# Designing a minibinder for a putative 3-methyladenine DNA glycosylase

Target, a putative 3-methyladenine DNA glycosylase: MTLPALLERSVVAVARGLVGWSLDHQGCGGVIVETEAYHDSEPACHAYVGCTARTRTLFLAPGVAYVYRSYGIHALLNVVVEAPGVGAAVLIRALEPLRGIDRMRERRGVYAVERLCAGPGRLTQALGVGLELNDSSLLEGPIALRPPALNTPKPSIVATPRVGITKATELPWRFCALGSRFVSAPRPAGEPAREALAARRGPARAANAAGGSAAAGGGSATTTGGSAAAGGGSASTGGGSATTTGGCAAAGS

Starting minibinder: MTKAEELAAKLKAFSPEELEDFLKVLKAALNDLSGDGLTDEEILQIASQIIKEVRETFAEQNQ

Backbone model:
């Protein structure tokens, strides 16, 4: 599937579908292992309240990068998806680092590869992605989104509730590569991998698997609905630099 | 009044439910950044913004 064709799908399908894709900037990058979907039709999304000067980018054509400052501290990278005029984006939450690791270590001030990109503010720091890349095209760069190599096994994906939000908390719109040690905390709910018993206890097993999401192990990310939310839930301010910003770009400014 | 003192006063006014949401969101925010070593000032900035978001969320739920 081509990048343009993927990005025009529903935000839930895109968020799930981007897990396993590569993300790169200036020679640093790796494999996407965790995403979150946000849509202007759900009350946890800051764009739910409409298009503002700060949210306008979210309403642009699919393939635009939306980069904003979370808590006044860290840049967060979102990929605008769906048709122009729909406030929908995928937050990139974690990567498995593969390229430019020494530079990422220098930027991050940590050595362990597991700590380089296991969080949305961590990965942008590691990749050198700043606010100047807001409104840039992911179709042509400078940030590159690339499909996995042909014949790469598809990751098993678990859907969980999104992290750090206070509304629509039951929507399983966070998508993680199952078993990846590069997923940010908290890792998908369920029994520890050693026990692998989240699926082995009868009703409790099913409940524990569902505790990671209603679609735990089922990959039903395409059935998760709801309103788009501010990423991180704490940014319900209509136009803050936090993760909750959406936009009405299709309507102009 | 220091930022920490202002924060403490605002947290004292929270219900148990608001405090639970605050702690959940704060934990998520700190996990996103824990590898860099945040300064006390940065942590207070994060906490102050989260207090605003939790308060606004509960005000909307009471509409």
């Amino acid at each position: 599937m081509t990048l343009p064709a993927l990005l025009e799908r529903s935000v839930v399908a895109v968020a799930r579908g981007l897990v396993g894709w590569s993300l790169d900037h200036q020679g640093c990058g790796g494999v996407i292992v965790e995403t979150e979907a946000y849509h202007d039709s759900e009350p946890a999304c800051h764009a739910y309240v409409g298009c503002t000067a700060r949210t306008r980018t979210l309403f642009l054509a699919p393939g635009v990068a939306y980069v904003y400052r979370s808590y006044g501290i860290h840049a967060l990278l979102n990929v605008v998806v769906e048709a122009p005029g729909v406030g929908a984006a995928v937050l990139i939450r974690a990567l498995e680092p593969l390229r430019g690791i020494d530079r990422m270590r220098e930027r991050r001030g940590v050595y362990a590869v597991e700590r380089l990109c296991a969080g949305p503010g961590r990965l942008t720091q590691a990749l050198g992605v700043g606010l100047e890349l807001n409104d840039s095209s992911l179709l042509e760069g400078p940030i590159a989104l690339r499909p996995p190599a042909l014949n790469t096994p598809k990751p098993s994906i678990v859907a969980t509730p999104r992290v750090g939000i206070t509304k629509a908390t039951e929507l399983p719109w966070r998508f993680c590569a199952l078993g990846s040690r590069f997923v940010s905390a908290p890792r998908p709910a369920g029994e520890p991998a050693r026990e692998a018993l989240a699926a082995r206890r009868g009703p409790a097993r099913a409940a524990n698997a569902a505790g990671g999401s209603a679609a735990a192990g089922g990959g039903s990310a395409t059935t998760t609905g709801g309103s788009a939310a501010a990423g991180g839930g704490s940014a319900s301010t209509g136009g803050g630099s936090a993760t909750t910003t959406g936009g009405c770009a299709a309507a102009g400014s | 009044m220091t930022k920490a003192e202002e924060l403490a006063a605002k947290l004292k006014a929270f219900s148990p439910e608001e405090l639970e949401d605050f702690l959940k969101v704060l934990k998520a925010a700190l996990n996103d950044l824990s590898g860099d070593g945040l300064t006390d000032e940065e942590i207070l900035q994060i906490a102050s913004q989260i207090i605003k978001e939790v308060r606004e969320t509960f005000a909307e739920q009471n509409q």

All structures and binding changes described here were computed, and none was observed experimentally.

## The middle of helix 2

The first step put phenylalanine in place of Ala29 and tyrosine in place of Asp32, both in binder helix 2. The variant scored far below its parent, the best design so far. Ala29 had rested against target Tyr71, while Asp32 had formed a salt bridge with Arg93 and contacted Pro120 and Arg122. The variant could not be placed reliably. Crowding or the lost charge may have been responsible, but the two edits could not be judged separately.

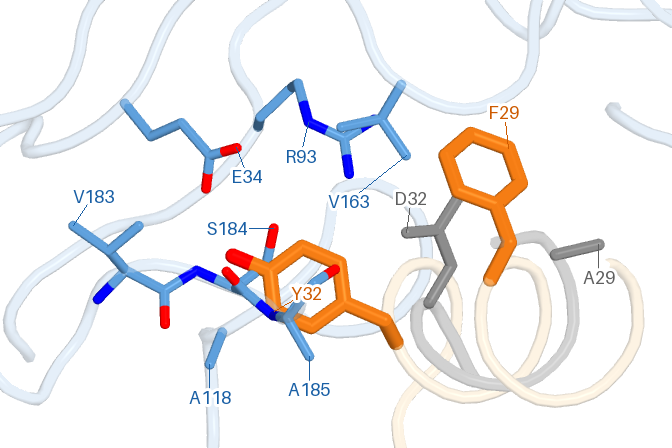
Phe29 and Tyr32 overlaid on the parent's pose near target Arg93, Val163 and Ala185, with old side chains gray, new ones orange and target residues blue. Here and below, any dashes link polar atoms that lie close in one sampled model; the text counts only contacts that most of the models share.

Tyrosine in place of Ala28, on the same helix, was predicted to impair binding. The alanine had only grazed target Gly164, and the variant's position was uncertain. Perhaps the gap was too narrow for a ring.

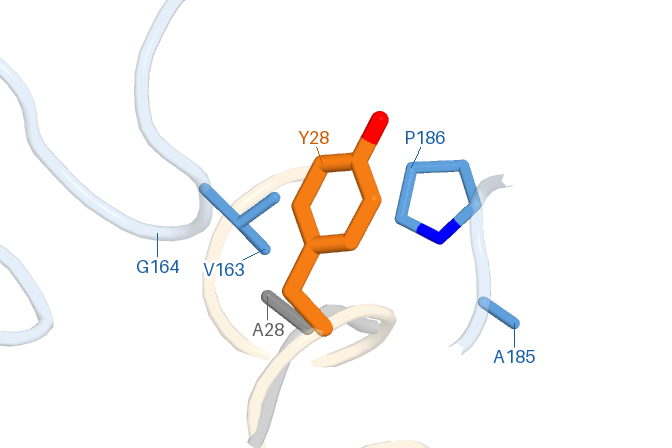
Tyrosine in place of Ala28, overlaid on the parent's pose near target Val163, Gly164 and Ala185.

With phenylalanine in place of Leu33, the design scored above the parent. The ring kept leucine's contacts with target His74 and Gly121 and also reached Ser70 and Tyr71. The binder shifted, and Asp32 and Ser34 lost hydrogen bonds to target Arg122, but the broader packing apparently outweighed this. Phe33 was carried forward.

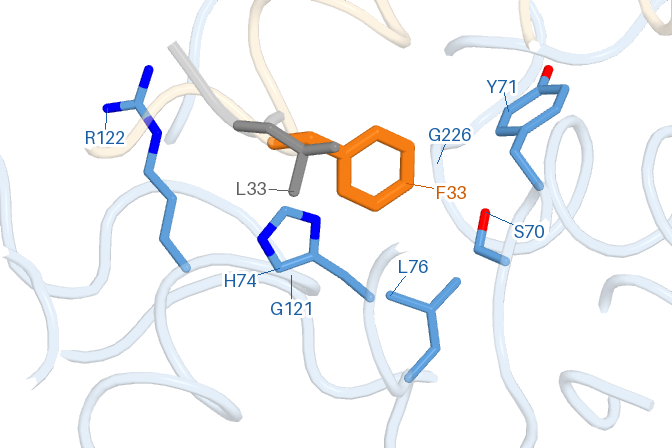
Phenylalanine in place of Leu33, with target Ser70, Tyr71, His74 and Gly121.

Serine in place of Ala29 scored below the new parent. Alanine's methyl group had lain against target Tyr71, whereas the serine variant had no dependable pose. A hydroxyl, which is costly to bury without a partner, probably suited this contact poorly.

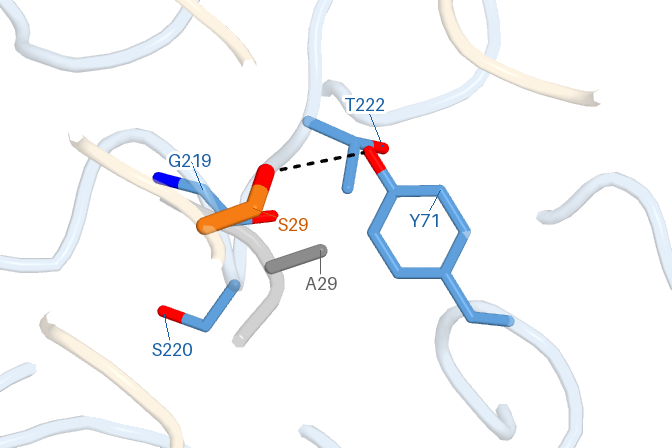
Serine in place of Ala29, near target Tyr71 and Ser220.

## Helices 2 and 3 near target Tyr71 and Thr166

Tryptophan in place of Glu53, in binder helix 3, was predicted to impair binding severely. The glutamate had only brushed the target, at Tyr71 and Thr166 among other residues, and the variant could not be positioned with confidence. The site may have tolerated an acidic side chain more readily than a bulky, rigid indole.

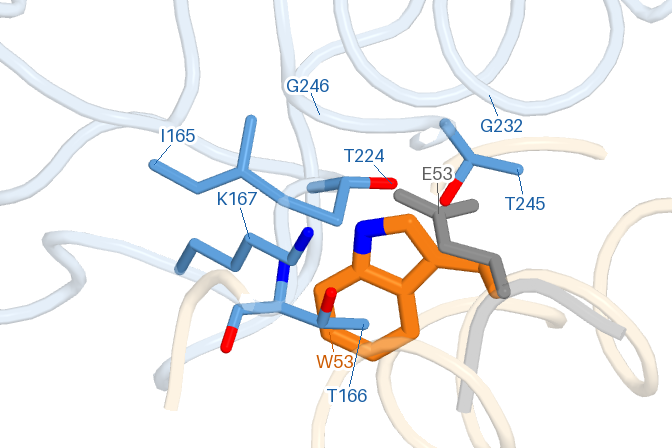
Tryptophan in place of Glu53, overlaid on the parent's pose near target Ile165, Thr166 and Lys167.

Back on helix 2, threonine in place of Val25 scored far below the parent. Valine had sat against target Gly164, and the variant's placement was unreliable. Threonine has nearly the same shape but trades a methyl for a hydroxyl, suggesting that this position needed to be nonpolar.

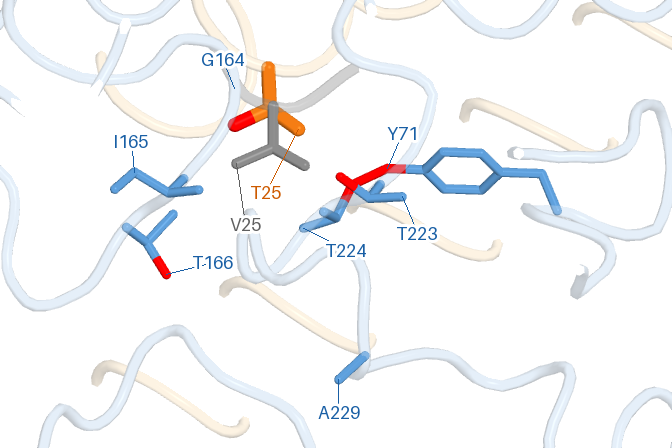
Threonine in place of Val25, near target Gly164, Ile165 and Thr166.

The next step, tyrosine in place of Gln45 in helix 3, was predicted to impair binding. Glutamine had hydrogen-bonded to the backbone of target Tyr71. The new ring leaned on that residue instead, and the binder moved, separating Ala29 from Tyr71. The packing seemed a poor substitute for the lost interactions.

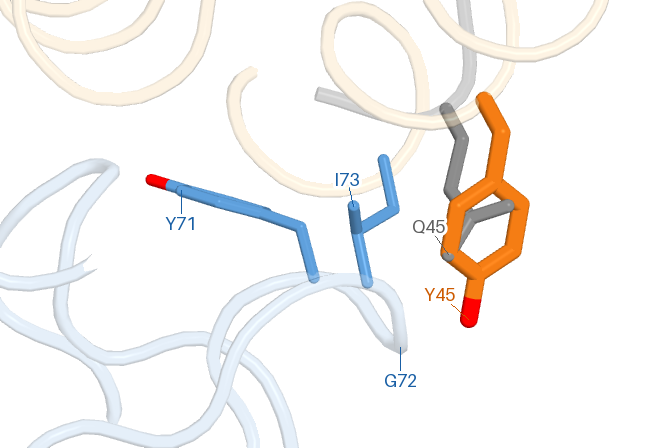
Tyrosine in place of Gln45, with target Tyr71, Gly72 and Ile73.

Phenylalanine in place of Val54, further along helix 3, scored below the parent. Both side chains made only glancing contact with target Thr166, but the pose changed. Binder Phe33 left Ser70 and Tyr71 for Ile73, and Asp32 lost its salt bridge to Arg93. New hydrogen bonds from Lys24 to target Ile165 and from Asp32 to Arg122 apparently did not compensate.

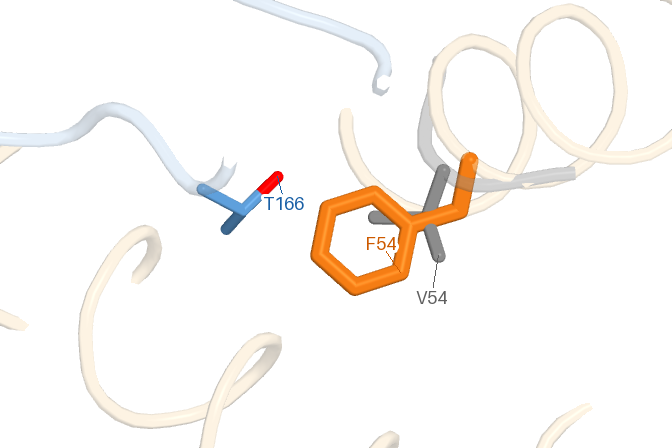
Phenylalanine in place of Val54 near target Thr166, with the parent overlaid on the new pose.

Serine in place of Lys24, in helix 2, was predicted to impair binding. Lysine had just reached target Thr223, while serine made no lasting contact, and a shift drew binder Phe33 away from Gly121. These small changes did not fully explain the result, though serine's weaker preference for helices may have contributed.

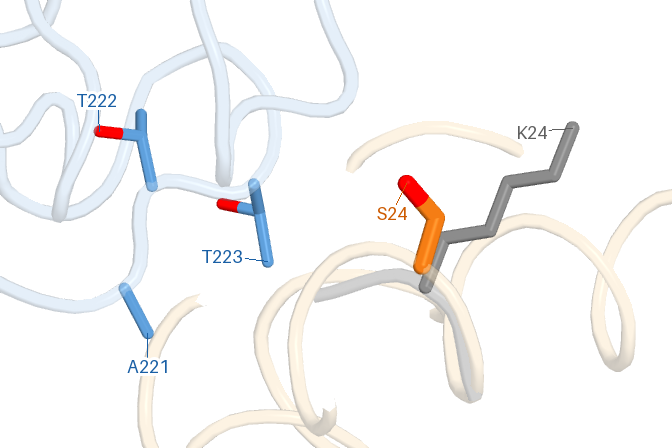
Serine in place of Lys24, near target Ala221, Thr222 and Thr223.

## The binder loop and its surroundings

Aspartate in place of Ser34, in the loop after helix 2, scored above the parent. Serine had merely skimmed target Arg108 and Arg122. In an adjusted pose, aspartate formed salt bridges with both and with Arg115. Its negative charge was a natural match for this positive cluster, and it was retained.

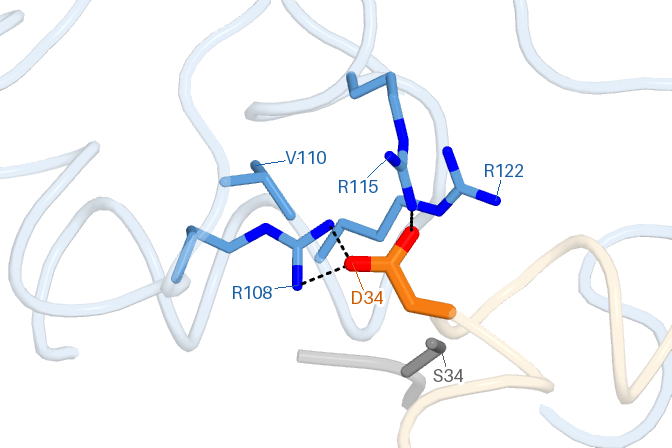
Aspartate in place of Ser34, with target Arg108, Arg115 and Arg122.

Methionine in place of loop residue Asp36, together with aspartate in place of Glu53 in helix 3, was predicted to improve binding. The binder took a different pose, in which position 36 exchanged a salt bridge with target Arg115 for packing against His74. Position 53 remained marginal, still grazing Thr166. This step alone could not apportion the credit, and both edits passed into the parent.

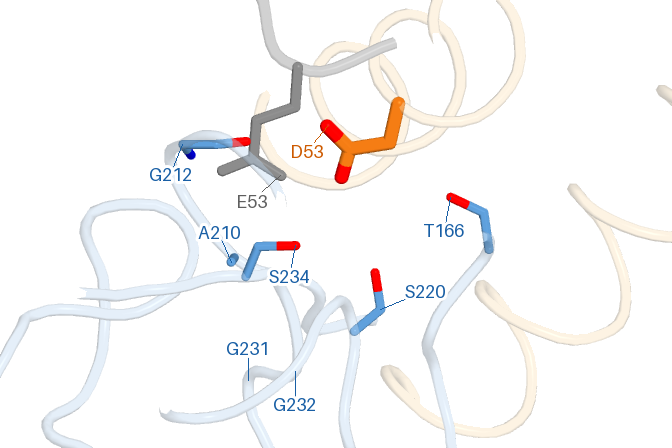
Aspartate in place of Glu53, near target Thr166 and Ser234.

Methionine in place of Asp32, just before the loop, scored far below the parent. By now the aspartate lay against target Gly119 and Pro120 and hydrogen-bonded to His74 and the backbone of Gly121 and Arg122. Methionine touched Leu76 and Pro120 but made none of those bonds. As the binder shifted, Met36 reached Gly121, while Asp34 lost its salt bridge to Arg108. The pocket appeared to need a compact hydrogen-bond acceptor.

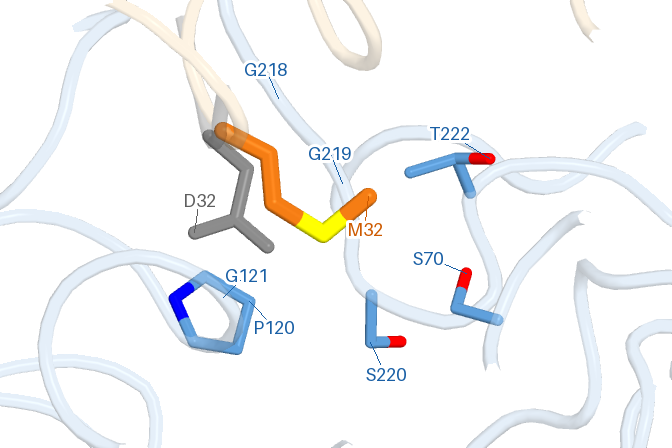
Methionine in place of Asp32 near target Ser70, Pro120 and Gly121, with the parent overlaid on the new pose.

## The flanks of the interface

With leucine in place of Asp21, in helix 2, binding was predicted to improve. Aspartate had made no consistent contact, whereas leucine settled against target Thr166 as the pose shifted. It probably extended the nonpolar surface beside binder Val25. Leu21 was kept.

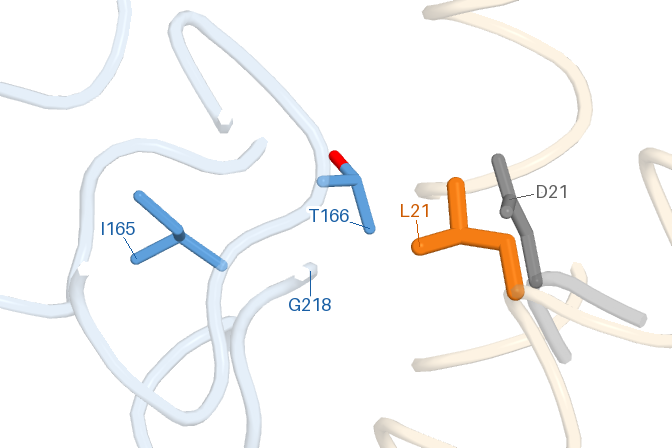
Leucine in place of Asp21, near target Ile165 and Thr166.

Glutamine in place of Glu42, in helix 3, scored about level with the parent and was not adopted. Despite some movement, both residues rested on target Ile73, suggesting that the charge mattered little.

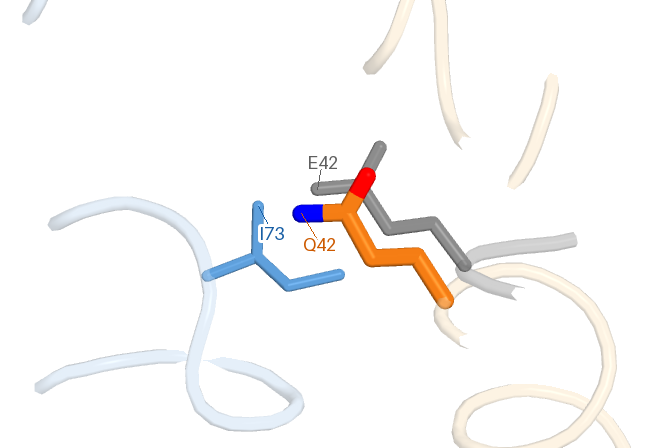
Glutamine in place of Glu42, with target Ile73.

Restoring glutamate in place of Asp53 left predicted binding essentially unchanged, so aspartate stayed. The pose shifted, but either side chain only brushed target Thr166 and a few other residues. This pointed to Met36 as the likelier source of the earlier paired gain.

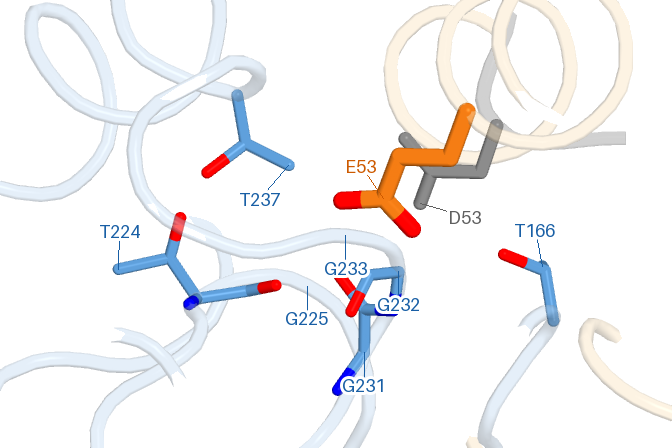
Glutamate in place of Asp53, near target Thr166, Thr224 and Gly225.

## What the target favors

The best design carried Leu21, Phe33, Asp34, Met36 and Asp53, and scored far above the starting minibinder: MTKAEELAAKLKAFSPEELELFLKVLKAALNDFDGMGLTDEEILQIASQIIKDVRETFAEQNQ

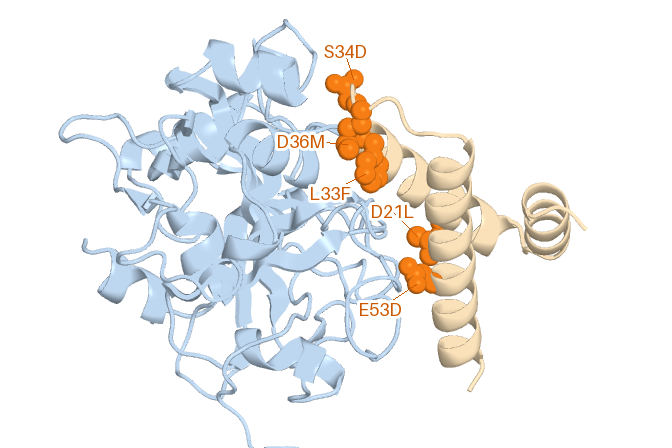
The final complex, with the target pale blue, the binder pale orange and side chains that differ from the start as orange spheres.

Around target Arg122, the predictions favored short acidic side chains: binder Asp32 to hydrogen-bond with His74 and the Gly121–Arg122 backbone, and Asp34 to pair with Arg108, Arg115 and Arg122. Nearby, methionine seemed to suit position 36, which ended against target Gln125.

At target Tyr71, Ile73 and His74, they favored an aromatic ring at binder position 33, supported by a small nonpolar Ala29 and the backbone hydrogen bond from Gln45. Binder Ile46 and Ile50 also lay against Tyr71 but were never varied. Along target Gly164 and Thr166, the nonpolar Val25 and Leu21 were preferred.

The predictions argued against aromatic bulk at binder positions 28, 45, 53 and 54, hydroxyls at 25 and 29, serine at 24, and above all giving up the hydrogen bonds of Asp32.